Q: The target is a ribonuclease HI-related protein from Desulfitobacteriaceae: MDFEVYTDGSYINGRYSYGYAFIKDEQVVLESKGVGADLEAAKMRNVAGEIAAVQHAVERAKTMGVRICIYHDYSGISEWVNGNWQAKNKFTQAYVSYMRENHDYYELKKVTGHSGNRFNDYVDRLAKEALGIKP

The starting nanobody is: QVQLVESGGGLVQAGGSLRLSCAASGSESPLQFAGWYRQAPGKQRELVAAIFSNGFTNYADSVKGRFTLSRDNAKNTVYLQMNSLKPEDTAVYYCNVFERGDYWGQGTQVTVSS

Structure prediction before any mutation:
């Protein structure tokens, strides 16, 4: 496992966003944020952002040829991929297909909300900044 | 937009050395990642060497001990020093950088003759 990665999503007024950060030796070494454009995904509010954050992080890991441990705070991230939750819309179905195709690049670990981990707070801020929300 | 100019490729005999350069221009933020990839005819592109903003480096097993990646932040340039070159290092070498998104160079040919 080469990097730890934290992910988060945000939502306001019909728009969703994502943020992620790659961590090495307790330092942020790479980060990204953005706004999602998929209208169907936007119906899932901030969950759409969380899915987008995870998928973008895996794609980044794939490009860099590294394996990542993703810390996420929404059960659906893992439950859809392992089949415990049914993926019912095109956005979640595409997510599941992508994650299964790229399973060699990641492991998923669920974290409890904002339990004092500074990297959870960091990516929460990234996702909000992408929507113009001040911290 | 970030633009990349690769240089330093060419023809070299086995056992020789080459130094690749990747100069980035148009960047408005520090580069978070820079790496060299290579693709030989009929093969998939593979990571050769990468460097992160904190100085962490990652090398493919096939090049460890022979290739060294370095960075000149003043010139916004990344170098790949390739020593003890082998015919199997023959490929097109591509620079990739990450700022706010991915940027790729055009590629530079490296040919190692036996």
């Amino acid at each position: 496992m080469d990097f730890e990665v934290y992910t988060d999503g945000s939502y306001i007024n019909g728009r969703y966003s994502y943020g992620y950060a790659f961590i090495k030796d307790e330092q942020v070494v790479l980060e990204s944020k953005g706004v999602g454009a998929d209208l169907e995904a936007a119906k899932m509010r901030n969950v759409a952002g969380e899915i987008a954050a995870v998928q973008h992080a895996v794609e980044r890991a794939k490009t860099m040829g590294v394996r990542i441990c993703i810390y996420h705070d929404y059960s659906g991230i893992s439950e859809w991929v392992n089949g415990n939750w049914q993926a019912k819309n095109k956005f979640t179905q595409a997510y599941v297909s992508y994650m299964r195709e790229n399973h060699d690049y990641y492991e998923l670990k669920k974290v409890t909300g904002h339990s004092g981990n500074r990297f959870n707070d960091y990516v929460d801020r990234l996702a909000k900044e992408a929507l113009g929300i001040k911290p | 937009q970030v633009q990349l100019v690769e240089s330093g490729g060419g023809l070299v005999q086995a056992g020789g050395s080459l130094r690749l350069s990747c100069a980035a221009s148009g960047s408005e933020s520090p580069l978070q990642f820079a790496g060299w990839y290579r693709q030989a005819p009929g093969k998939q592109r593979e990571l050769v060497a990468a460097i992160f903003s904190n100085g962490f480096t990652n090398y493919a097993d096939s090049v460890k001990g022979r290739f060294t990646l370095s960075r000149d932040n003043a010139k916004n340039t990344v170098y790949l020093q390739m020593n003890s070159l082998k015919p199997e290092d023959t490929a097109v070498y591509y620079c990739n950088v990450f700022e706010r998104g991915d940027y790729w160079g055009q590629g530079t040919q490296v040919t190692v003759s036996s």

A: Every structure and outcome here is a computed prediction, with nothing measured in a lab.

Q: Numbering each chain sequentially, tell me what the binder edits Phe52Pro and Asn96Glu do to predicted affinity.

A: They lower it sharply. In the parent, CDR2's Phe52 rests against the target's hydrophobic Phe3, Val29 and Met64, while CDR3's Asn96 grazes target Arg60. The variant cannot be placed reliably. Losing the aromatic ring is a plausible cause, but the edits aren't separated.

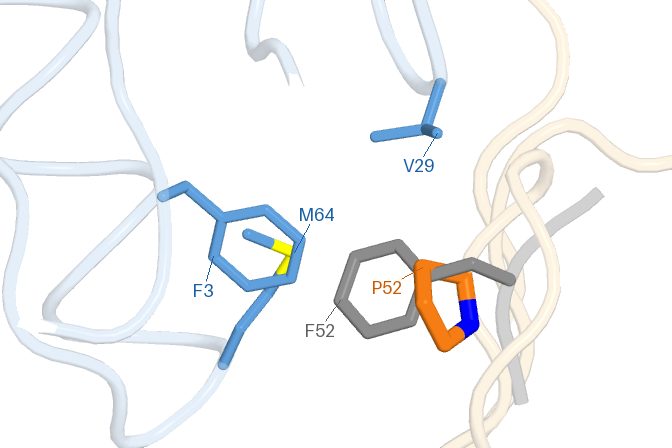
Phe52Pro overlaid on the parent's pose near target Phe3, Val29 and Met64, with the old side chain gray, the new one orange and target residues blue. Throughout, dashed lines are the polar contacts of just the one model drawn; the text goes by what most predictions agree on, which may be fewer bonds.

Q: What's the effect of Asn58Tyr on modelled binding?

A: Negative. This CDR2 residue trades a faint contact with target Val66 for a faint one with target Asp2, which doesn't explain the drop.

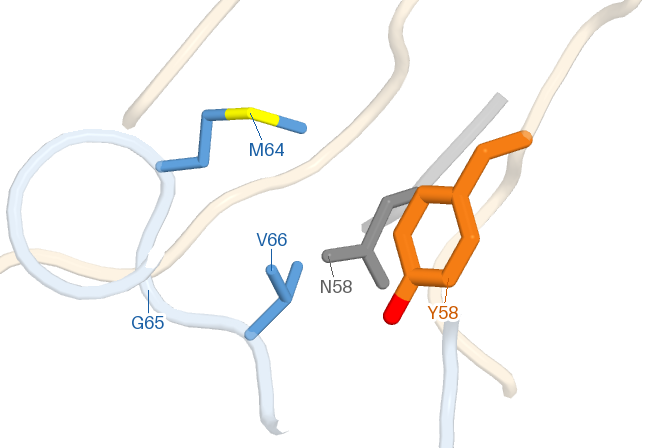
Asn58Tyr with target Met64, Gly65 and Val66.

Q: Verdict on Phe33Tyr with Asn58Met?

A: Predicted beneficial, and this variant becomes the parent. Either ring at CDR1 position 33 lies against target Met64. Met58 now settles onto target Phe3 and Val66, and binder Asn96 gains a hydrogen bond to target Arg60. Flexible, nonpolar methionine may extend the hydrophobic interface, though neither edit can take sole credit.

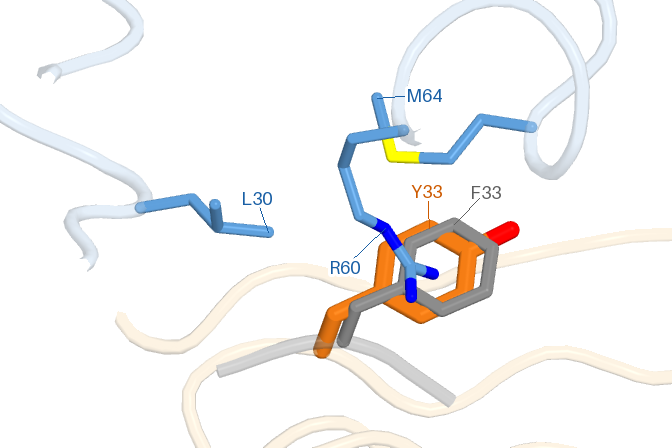
Phe33Tyr with target Leu30, Arg60 and Met64.

Q: Does the variant with Phe56Val and Asn96Trp outperform the parent at binding?

A: No, it is predicted to underperform badly. CDR2's Phe56 covers target Phe3 and Lys24, whereas the smaller valine only skims Lys24 and Asp25. Trp96 meets target Thr63 but gives up the hydrogen bond to Arg60. Either loss could matter.

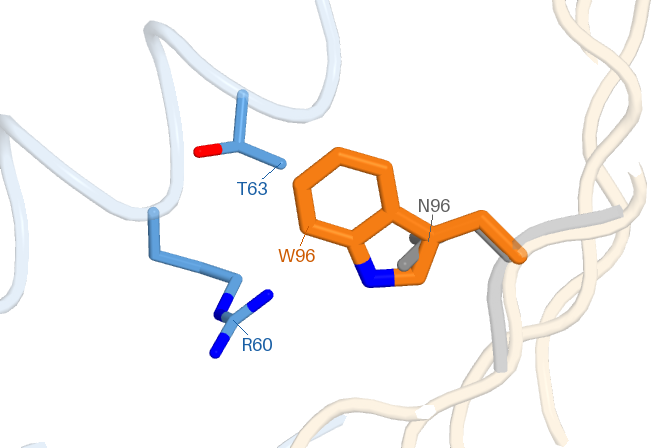
Asn96Trp with target Arg60 and Thr63.

Q: Tell me what Tyr33Arg and Phe52Trp do to expected affinity.

A: They lower it greatly. Both parent rings touch target Met64, and Phe52 also reaches target Phe3, Val29 and Leu30. No dependable complex emerges for the variant. A charge beside this nonpolar patch, or an oversized ring on it, may be responsible.

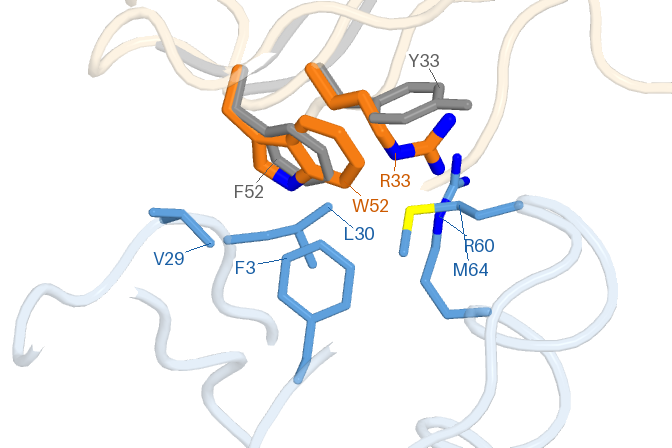
Phe52Trp and Tyr33Arg overlaid on the parent's pose near target Phe3, Val29, Leu30 and Met64.

Q: What's the effect of Asn54Trp, Phe98Lys and Arg100Ser on computed binding?

A: Strongly negative. The parent's Asn54 hydrogen-bonds to target Gln27. In CDR3, Phe98 lies across target Leu30, Ser32 and Arg60, and Arg100 brushes target Ser32. The variant's placement is uncertain, so repulsion between Lys98 and target Arg60 is only one possible reason.

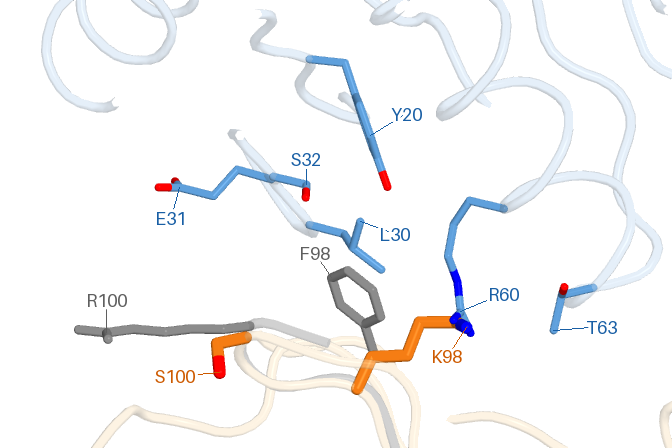
Phe98Lys and Arg100Ser overlaid on the parent's pose near target Leu30, Ser32 and Arg60.

Q: Verdict on Asn54Thr?

A: Beneficial in the prediction, and carried forward. This CDR2 residue exchanges its hydrogen bond to target Gln27 for close contact with Gln27 and Val29. Threonine's methyl group probably suits that valine better than an amide does.

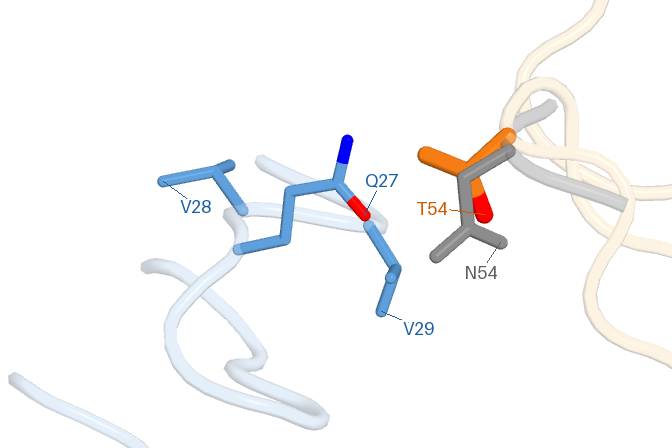
Asn54Thr with target Gln27, Val28 and Val29.

Q: Does Phe52Ile with Phe98Met outperform the parent?

A: No, its predicted binding is far weaker. The parent's rings both meet target Leu30, with Phe52 extending to target Met64 and Phe98 to target Arg60. Without them, no convincing arrangement is found. Both replacements are hydrophobic, which suggests that shape matters too.

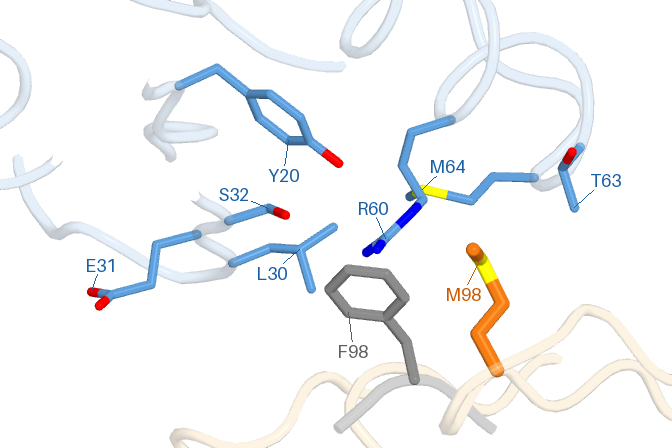
Phe98Met with target Leu30, Ser32, Arg60 and Met64.

Q: Tell me what Tyr33Phe, Phe52Ile and Phe56Ile do to modelled affinity.

A: They lower it steeply. Phe33 stays on target Met64, but Ile52 loses target Leu30 and Met64, and Ile56 loses target Phe3. Binder Met58 also leaves target Val66, and Asn96 no longer bonds to target Arg60. The isoleucines appear too small to cover what the rings do.

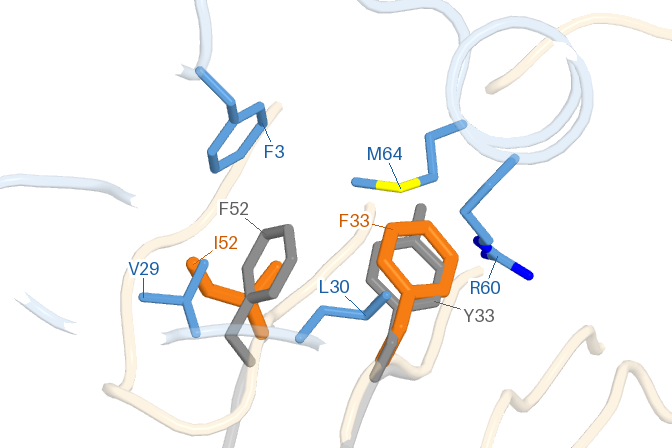
Phe52Ile and Tyr33Phe with target Phe3, Val29, Leu30 and Met64.

Q: What's the effect of Tyr33Glu and Phe52Val on predicted binding?

A: Very negative. The rings that meet target Met64 give way to a carboxylate and a short branched group, and the variant has no trustworthy position on the target. Lost hydrophobic cover is a likely explanation.

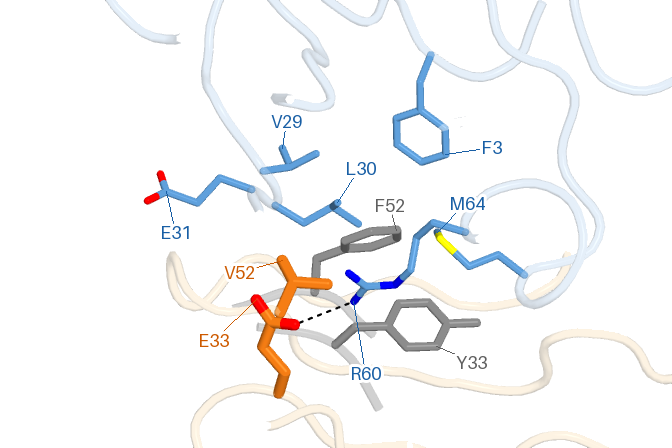
Phe52Val and Tyr33Glu with target Phe3, Val29, Leu30 and Met64.

Q: Verdict on Phe56Tyr, Phe98Val and Arg100Asn?

A: Neutral as computed, so the parent stays. Tyr56 preserves the ring's contacts with target Phe3 and Lys24. Val98 retains target Leu30 but loses Ser32 and Arg60, and Asn100 makes no lasting contact. Binder Tyr33 now reaches target Arg60, perhaps compensating.

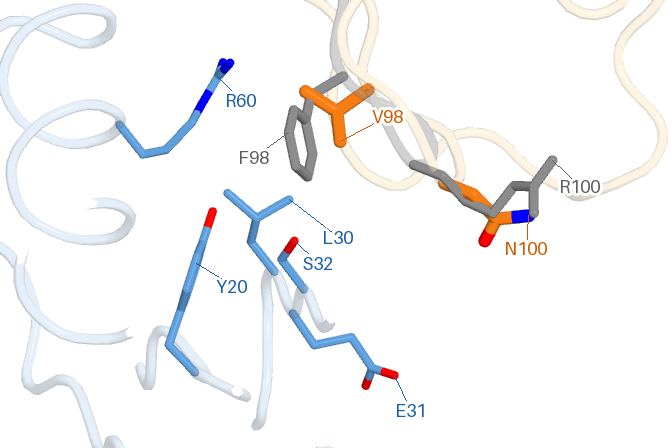
Phe98Val and Arg100Asn with target Leu30, Ser32 and Arg60.

Q: Does the Ser29Tyr variant outperform the parent at binding?

A: No, they are predicted to perform alike, and the edit is dropped. Neither side chain at this CDR1 position consistently reaches the target. Elsewhere, framework Tyr37 gains a hydrogen bond to the backbone of target Met64 and stops leaning on Thr63.

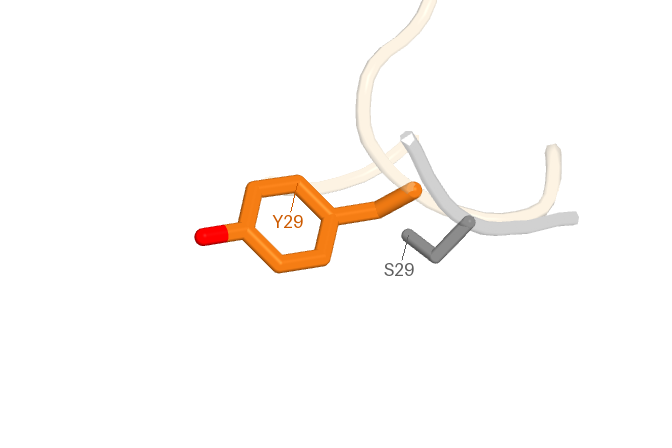
Ser29Tyr, with no target residue near enough to draw.

Q: Tell me what Phe52Met, Phe98Thr and Asp102Trp do to computed affinity.

A: They lower it drastically. The edits remove the ring on the target's hydrophobic patch, the ring by target Leu30 and Arg60, and the salt bridge from CDR3's Asp102 to that arginine. The resulting complex is too uncertain to read, and any of these losses could contribute.

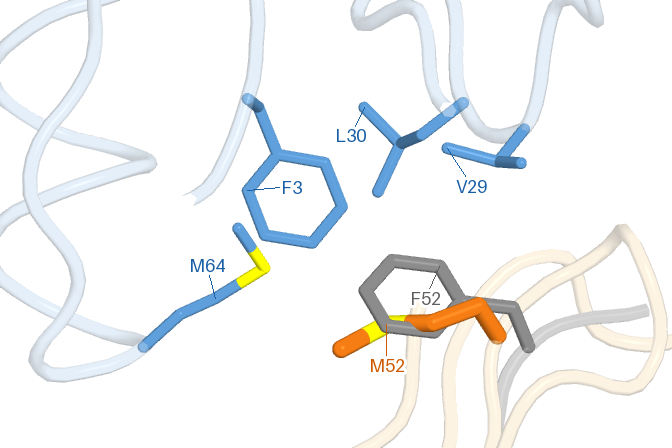
Phe52Met overlaid on the parent's pose near target Phe3, Val29, Leu30 and Met64.

Q: What's the effect of Arg100Lys on expected binding?

A: Neutral, so it isn't kept. Both positive side chains merely graze target Ser32, suggesting a peripheral position. Binder Gln32 gains contact with target Glu31, and Tyr37 again shifts toward target Met64, without evident benefit.

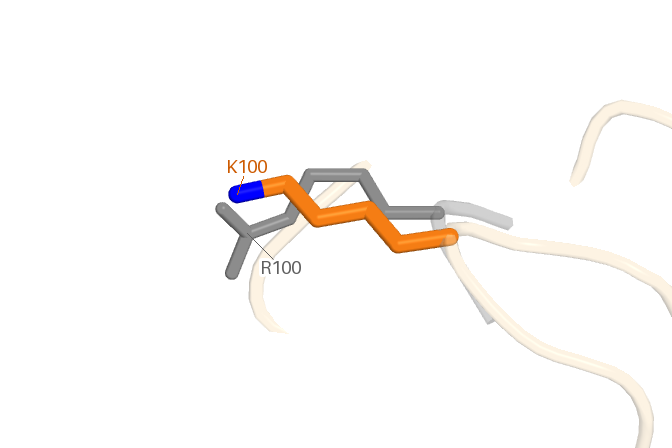
Arg100Lys, with no target residue close enough to show.

Q: Verdict on Tyr33Phe, Ala34Thr and Arg100Thr?

A: Predicted beneficial, and all of them enter the parent. Phe33 remains on target Met64, position 34 has no stable target contact before or after, and Thr100 gives up the light touch on target Ser32. Binder Tyr37 leaves target Thr63 to hydrogen-bond with the Met64 backbone, Met58 adds target Asp2, and Asn96 loses its bond to target Arg60. These contacts don't clearly explain the gain.

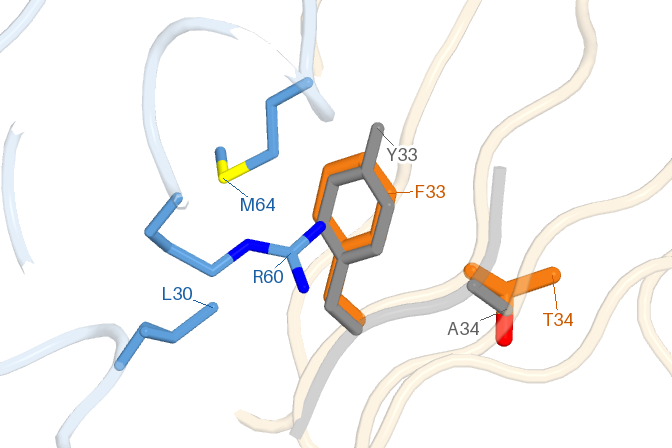
Tyr33Phe and Ala34Thr with target Leu30, Arg60 and Met64.

Q: Does Phe33Tyr alone outperform this parent?

A: No, their modelled binding is alike, so Phe33 stays. Tyrosine keeps target Met64 and adds Leu30, while binder Phe98 picks up target Ser32. The hydroxyl seems unimportant, which points to Thr34, Thr100 or both for the preceding gain.

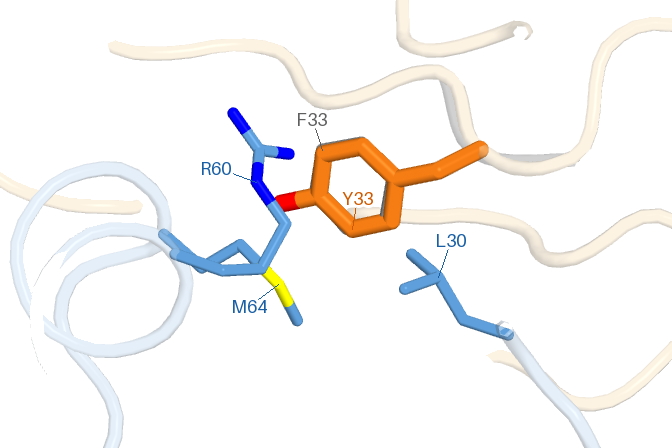
Phe33Tyr with target Leu30, Arg60 and Met64.

Q: Which design is best overall?

A: The one carrying Ala34Thr, Asn54Thr, Asn58Met and Arg100Thr. Its interface is confidently modelled, and it is predicted to bind far better than the start: QVQLVESGGGLVQAGGSLRLSCAASGSESPLQFTGWYRQAPGKQRELVAAIFSTGFTMYADSVKGRFTLSRDNAKNTVYLQMNSLKPEDTAVYYCNVFETGDYWGQGTQVTVSS

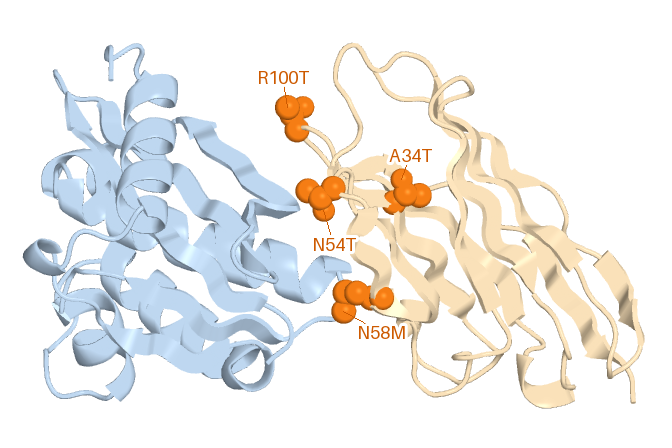
The final complex, with the target pale blue, the binder pale orange and side chains that differ from the start as orange spheres.

Q: What does this target want from a binder?

A: The predictions favor aromatic cover over target Phe3, Val29, Leu30 and Met64, a hydrophobic patch spanning strands and a helix. That means binder Phe52, with phenylalanine or tyrosine at 33 and 56. Nearby, they favor threonine at 54 and probably methionine at 58, where tyrosine fares worse.

The best design also keeps hydrogen bonds from Gln32 and Tyr37 to the target backbone, and Asp102 paired with target Arg60. Its Phe98 sits on target Leu30 and Arg60, though valine is tolerated in one combination. Binder Thr34 and Thr100 may help indirectly.

The predictions argue against replacing binder Phe52, placing a charge at 33, shrinking 56, or putting glutamate or tryptophan at 96. Each of these appears only alongside other edits, so their individual costs remain inferred.